The starting design is a nanobody modelled against an EfeO-type cupredoxin-like domain-containing protein from a Chloroflexota bacterium. Every structure and binding effect described here is predicted by computation, not measured.

Target sequence: MARRWTIRIAACLALFTLTACADGAQPERTPRPNEVQIFEPAGQPDRWTYTPNTLSVAAGTTVTFVNHGKEFHTVTSDDPGRLFDISLDTNKTATFTFAKVGMFAYHCGVHAQMTGVIRVCDGACG

Starting nanobody: QVQLVESGGGLVQAGDSLRLACAASGITSSIYMIGWFRQAPGKEREYIARISTRNGDTYYADSVKGRYTISRDNAKNTAYLQMNSLKPEDTANYYCAALVRGSGSSGESGYKYWGQGTQVTVSS

The two are predicted to dock like this:
Amino acid sequence: MARRWTIRIAACLALFTLTACADGAQPERTPRPNEVQIFEPAGQPDRWTYTPNTLSVAAGTTVTFVNHGKEFHTVTSDDPGRLFDISLDTNKTATFTFAKVGMFAYHCGVHAQMTGVIRVCDGACG
Amino acid sequence: QVQLVESGGGLVQAGDSLRLACAASGITSSIYMIGWFRQAPGKEREYIARISTRNGDTYYADSVKGRYTISRDNAKNTAYLQMNSLKPEDTANYYCAALVRGSGSSGESGYKYWGQGTQVTVSS
Repeated sequence: MARRWTIRIAACLALFTLTACADGAQPERTPRPNEVQIFEPAGQPDRWTYTPNTLSVAAGTTVTFVNHGKEFHTVTSDDPGRLFDISLDTNKTATFTFAKVGMFAYHCGVHAQMTGVIRVCDGACG
Repeated sequence: QVQLVESGGGLVQAGDSLRLACAASGITSSIYMIGWFRQAPGKEREYIARISTRNGDTYYADSVKGRYTISRDNAKNTAYLQMNSLKPEDTANYYCAALVRGSGSSGESGYKYWGQGTQVTVSS
């Protein structure tokens, strides 16, 4: 019920652009199989994350990480051994093959609130 | 902490080349990017190039594409900016800066460590 009066944030938004400025957010892309994308809604860095936030794959699957956003991010393993630490600049993609069964949490090394998980199954994920 | 020291600036003629170096020391394993910025007299600081310390990916501002090349030597913790076909409008103080783990932004404000700058002057 809170109509934001945020005239200083959205002075233009409150008049002409309520719907149009909302259209300026980075559109969510349809996920491809075995793909994780950076989700970077404009002006809302507290909502930045990986999508899907949890991806389930069979062991031996190569996962593709894609950054269509505007900022540099990483895909950095939470594992103590730092199993991967992948730089992912704007308009770049990178891959990693998950050979072992398990749960592999990761985060962005720059924006530490961005977190995700790769769940690696023995055979088909059920 | 990270320290950065630029070197290689000087006075050159239009059309010349110059190579700048950015030597990093301290906790260099925390560095994700080395970026180069410049500030001409009376102008705002301009981002010009960056290189990932992890995978070597590069990015260039349109103002320098085709004339500047950024590179790195991880064994020396040093990034280089090769500047070719210099013009008088390239005259500026050149800064390197480091984007580190946990900075919260990859924009200019996320570059937490800066060198003192090295002056490049290009005479016509």

Numbering runs sequentially along each chain, and residues are the binder's unless marked as the target's. In CDR1, Y32 rests against target F72, T74, G109 and V110, and M33 against target F72. In CDR2, R50 and R54 form salt bridges with target D89 and D85 respectively, while S52 hydrogen-bonds to target S87. CDR3 follows the target's loops: G102 and G104 pair backbone to backbone with target G109 and V110, and S106 bonds to target E71 and F72. Each mutant is compared with the baseline, the best design so far.

Q: What does G104F do in CDR3?

A: It underperforms in silico. Glycine's backbone bond to target V110 disappears, and phenylalanine only grazes target P45, A112 and Q113. G102 picks up a bond to target V110, but S106 loses its hold on target F72, suggesting that the ring displaces the loop.

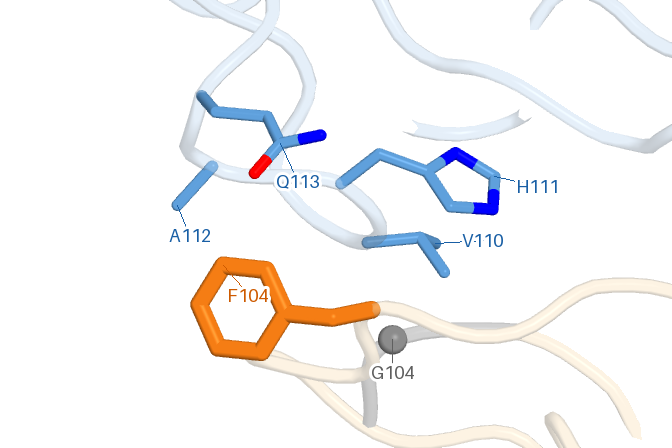
G104F beside target V110, H111, A112 and Q113, with the old side chain gray, the new one orange and the target's residues blue. In every panel, a dashed line is a polar contact in that particular model; a bond that most other predictions lack is treated as absent in the text.

Q: How does S105Y, also in CDR3, fare?

A: It ranks lower. Serine lightly touches target E71, V110 and H111, whereas tyrosine brushes only the latter two. The ring seems to add bulk without finding a surface to settle against.

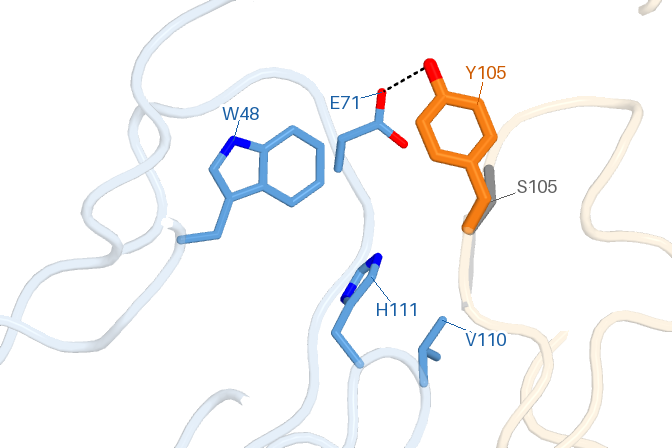
S105Y near target W48, E71, V110 and H111.

Q: What follows from S52N in CDR2?

A: Predicted binding is stronger, and this mutant becomes the baseline. Both serine and asparagine hydrogen-bond to target S87. The longer amide may reach that strand more comfortably, though the contacts alone do not explain the gain.

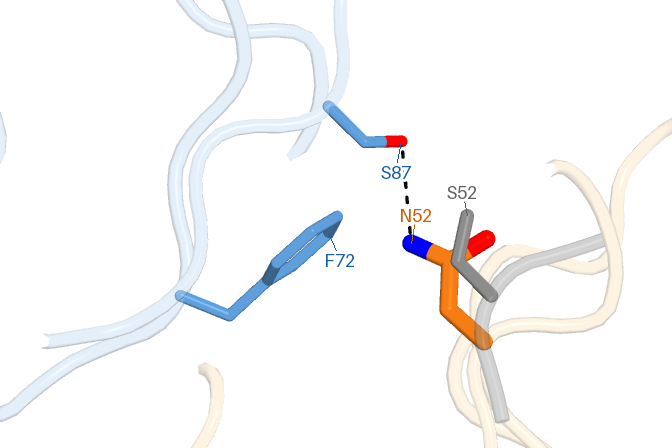
S52N with target F72 and S87.

Q: What about R101Q/G102W/S103V in CDR3?

A: Computed binding goes down sharply, and the complex cannot be modelled reliably. In the baseline, R101 forms a salt bridge with target D85 despite lying near the positive target R82, G102 bonds to the backbone of target G109, and S103 skims target V110. Lost charge or added bulk could be responsible.

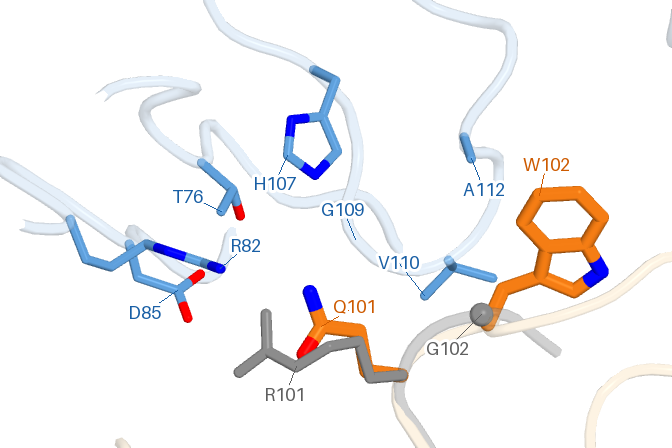
R101Q/G102W laid onto the earlier design's pose, near target R82, D85, G109 and V110.

Q: How does N52Y/G104S/S106F, spanning CDR2 and CDR3, compare?

A: It ranks far lower, with no trustworthy placement. The replaced residues supply hydrogen bonds to target S87, V110, E71 and F72. Aromatic rings may crowd these close polar contacts, but no single replacement can be blamed.

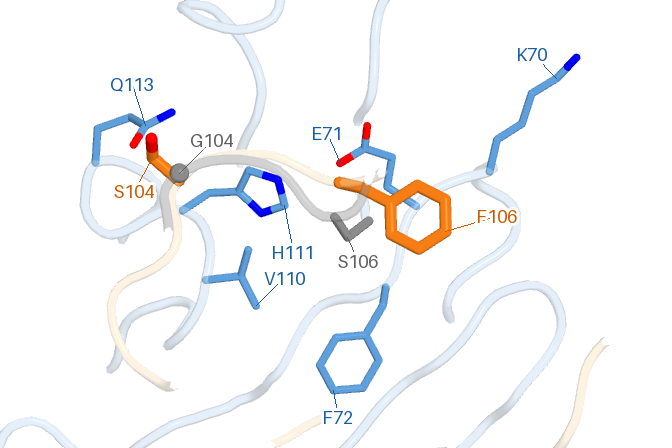
G104S/S106F laid onto the earlier design's pose, near target E71, F72, V110 and H111.

Q: What is the effect of L99K in CDR3?

A: It is expected to hurt badly. Leucine lies against target F72, and with lysine the binding position becomes uncertain. A charge is probably costly in this hydrophobic spot.

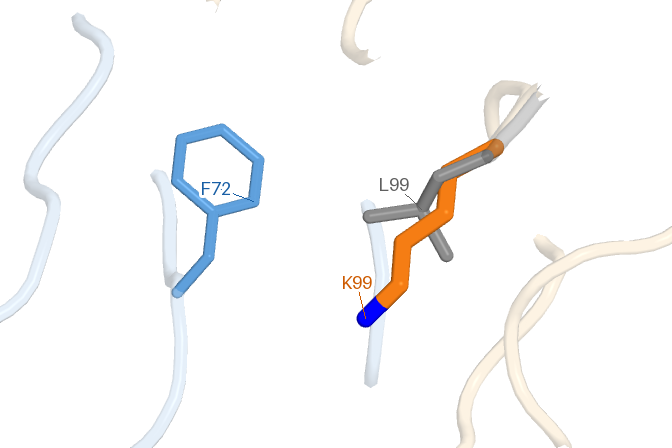
L99K laid onto the earlier design's pose, beside target F72.

Q: How does R50H in CDR2 fare?

A: Predicted binding is much weaker. Arginine's salt bridge with target D89 becomes a hydrogen bond from histidine. Shorter and mostly neutral, histidine may complement this acidic loop residue less well.

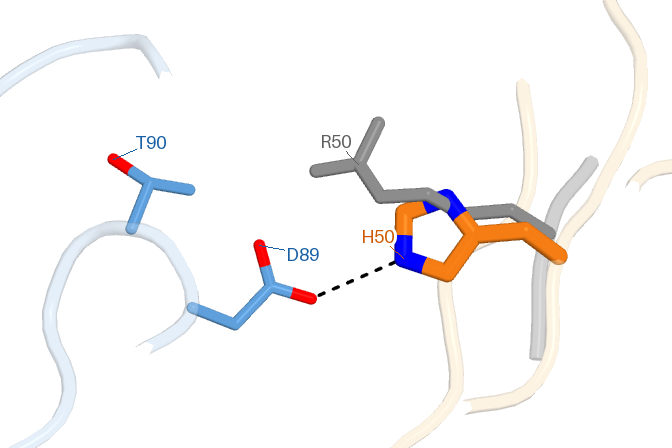
R50H with target D89 and T90.

Q: What does K112R do in CDR3?

A: Computed binding is essentially unchanged, so the baseline stays. Neither side chain holds a lasting contact with the target, and the charge is conserved.

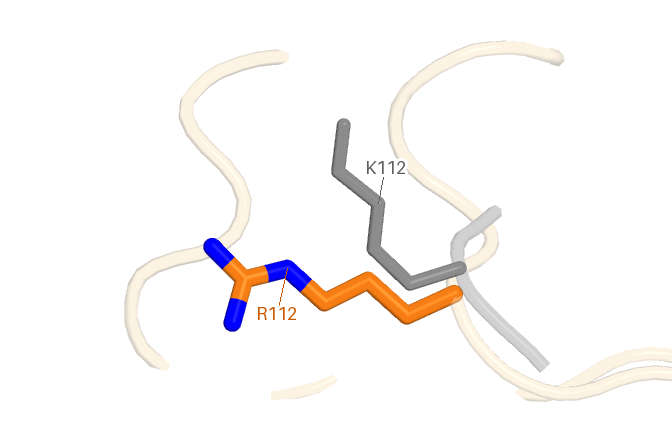
K112R, with no target residue close enough to draw.

Q: What comes of M33Y/S106G/E108L, across CDR1 and CDR3?

A: It outperforms in silico and becomes the baseline. Y33 keeps methionine's contact with target F72 and also reaches target D89, adding a hydrogen bond. G106 gives up serine's side-chain contacts but bonds through its backbone to target E71, F72 and H111. Position 108 has no stable contact before or after.

Nearby, S105 gains a bond to target E71, Y59 meets target D89, and R101 meets target G109. Glycine may let the loop sit closer, but the credit belongs to the set.

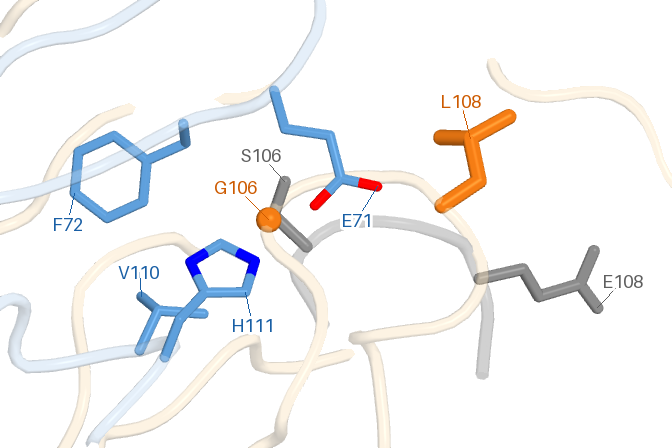
S106G/E108L with target E71, F72, V110 and H111.

Q: How does Y32D/N52L/L99W, involving all three CDRs, compare?

A: It ranks much lower and yields no dependable pose. Aspartate removes the ring lying across target F72, T74, G109 and V110. Leucine cannot reproduce N52's side-chain bond to target S87, and tryptophan may crowd target F72 where L99 fits. Any of these could contribute.

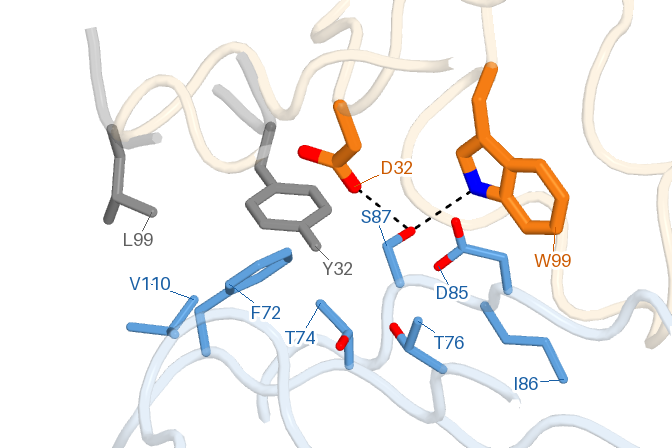
Y32D/L99W near target F72, T74, S87 and V110.

Q: What happens with N55Y in CDR2?

A: Computed binding falls steeply. Tyrosine presses against target S87, which asparagine only brushes. Meanwhile Y33 and Y59 stop packing against target D89, and R101 leaves target G109. The ring may nudge the binder out of position, so more local contact need not mean a better fit.

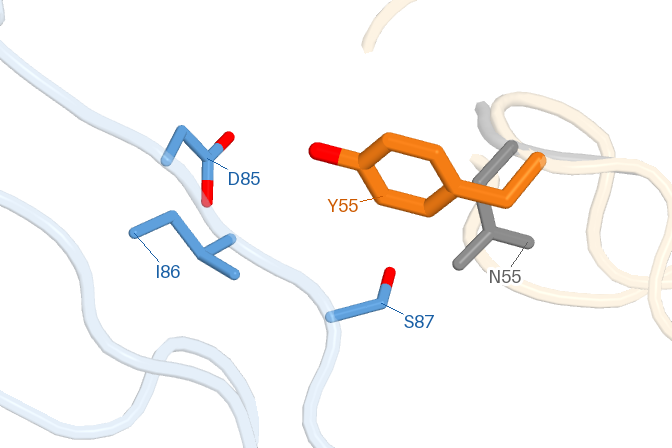
N55Y beside target D85, I86 and S87.

Q: What does Y33L do in CDR1?

A: It ranks about level, and Y33 stays. Leucine still meets target F72 but loses the contacts with target D89. Y59 shifts from target D89 to T90, D57 settles against target K92, and L99 and R101 lose contact with target F72 and G109 respectively. Tyrosine's hydrogen bond therefore looks dispensable.

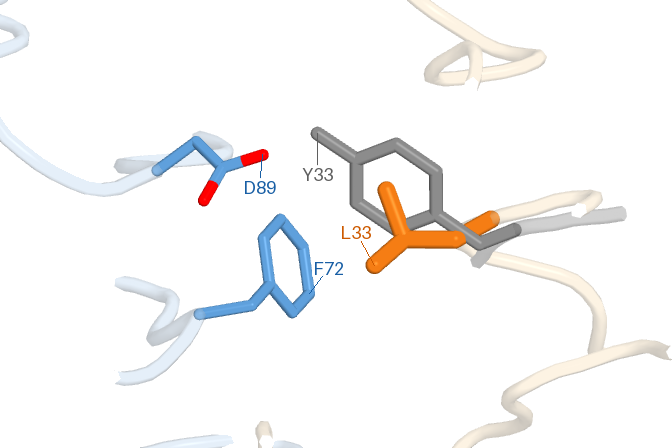
Y33L with target F72 and D89.

Q: How does S103F in CDR3 fare?

A: Predicted binding is far weaker, and no convincing arrangement emerges. Serine only skims target V110, so lost contact explains little. The ring may be incompatible with the loop shape that lets the flanking glycines bond to the target.

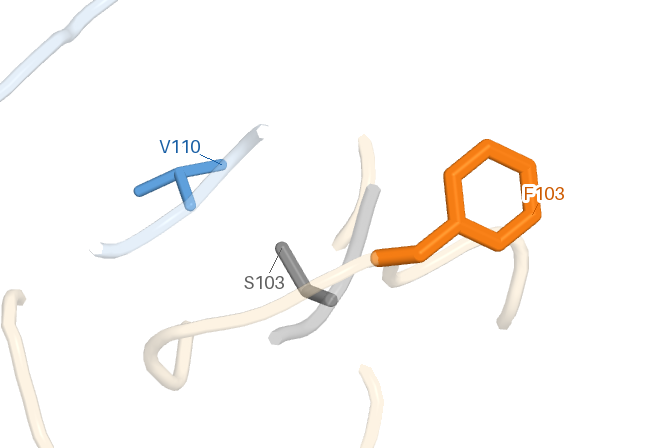
S103F laid onto the earlier design's pose, beside target V110.

Q: What about Y33M/N52Y/N55G, in CDR1 and CDR2?

A: It underperforms by a wide margin in silico. M33 keeps only target F72, while Y52 takes up contact with target F72 and D89, including a hydrogen bond to the latter. However, N52's bond to target S87 is gone, G55 loses asparagine's light touch there, and L99 leaves target F72. Abandoning that strand may matter, though the replacements cannot be separated.

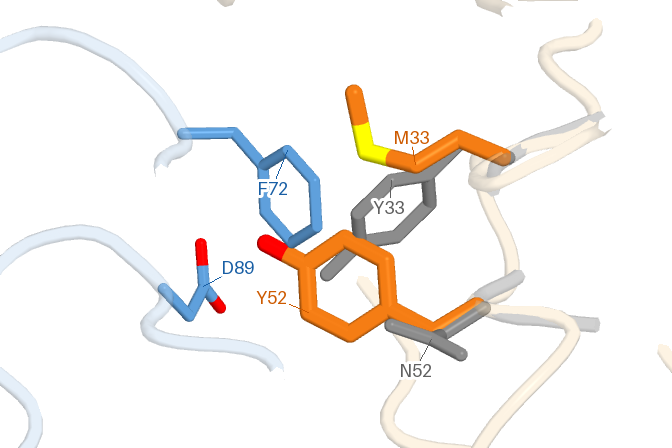
Y33M/N52Y with target F72 and D89, the old binder laid onto the new pose.

Q: What results from Y33F/D57Y/S105H, one replacement in each CDR?

A: Computed binding drops heavily, leaving the pose uncertain. The hydroxyls through which Y33 and S105 can bond to target D89 and E71 are removed, as is the negative charge of D57 near target K92. Since Y33L is tolerated, losing tyrosine's hydroxyl is unlikely to be the whole cause.

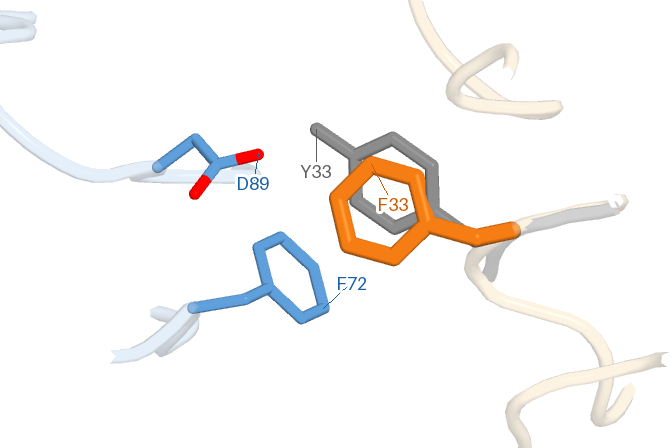
Y33F laid onto the earlier design's pose, near target F72 and D89.

Q: What is the effect of Y59L in CDR2?

A: It is expected to hurt considerably. Tyrosine leans on target D89 and K92, whereas leucine just reaches target D89 and T90. Farther away, S105 and G106 lose bonds to target E71, and G106 its bond to target F72. The ring may help set the angle of the whole binder.

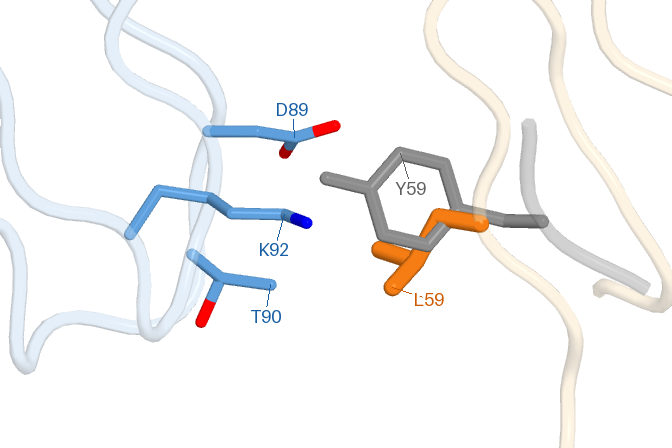
Y59L with target D89, T90 and K92.

Q: How does T53V in CDR2 compare?

A: It ranks higher and becomes the baseline. Neither threonine nor valine has a persistent target contact, but N52 and N55 gain hydrogen bonds to target D89. Swapping a hydroxyl for a methyl may reshape CDR2.

The gain comes even though D57 approaches the like-charged target D89, which loses its salt bridge with R50 and its packing with Y33 and Y59. Those contacts thus seem replaceable, and may not fully explain the R50H and N55Y results.

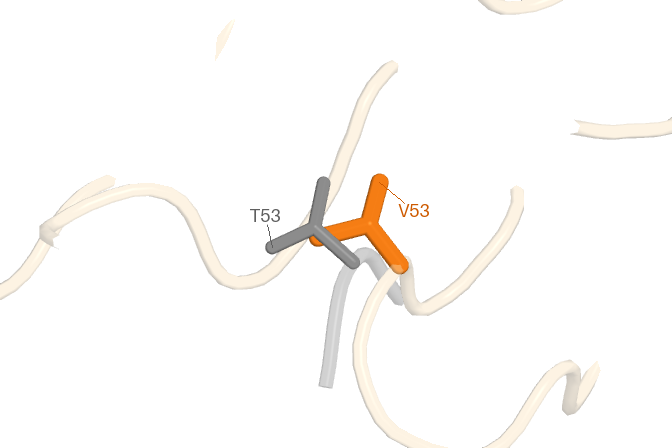
T53V, with no target residue near enough to show.

The best design overall carries M33Y/S52N/T53V/S106G/E108L. It ranks far higher than the start, and its interface is predicted with confidence.

Final nanobody: QVQLVESGGGLVQAGDSLRLACAASGITSSIYYIGWFRQAPGKEREYIARINVRNGDTYYADSVKGRYTISRDNAKNTAYLQMNSLKPEDTANYYCAALVRGSGSGGLSGYKYWGQGTQVTVSS

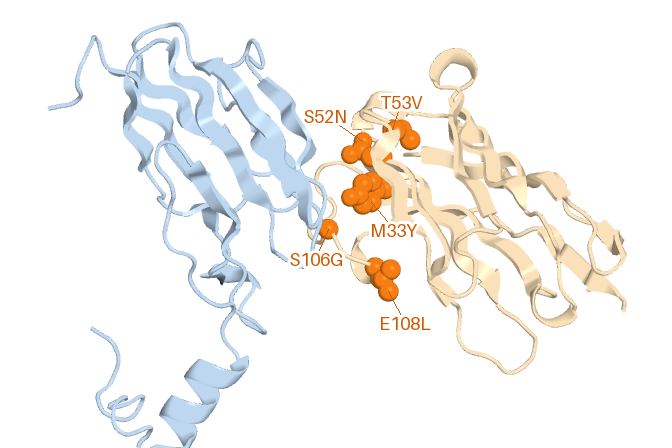
The whole final complex, with the target pale blue, the binder pale orange and side chains that differ from the start as orange spheres.

The predictions favor hydrophobic cover for target F72, with aromatic Y32 beside tyrosine or leucine at 33. They favor polar partners along the target's strands and around its D89: asparagines at 52 and 55, supported indirectly by V53, arginines at 54 and 101 for target D85, and D57 for target K92. In CDR3, they favor small residues from 102 to 106, with glycine backbones bonding to target G109, V110, E71, F72 and H111, and S105 bonding to target E71.

They argue against aromatic rings at 55 and 103 to 105, lysine at 99, and shortening R50 to histidine or Y59 to leucine, even though some of these positions make little direct contact in the final model.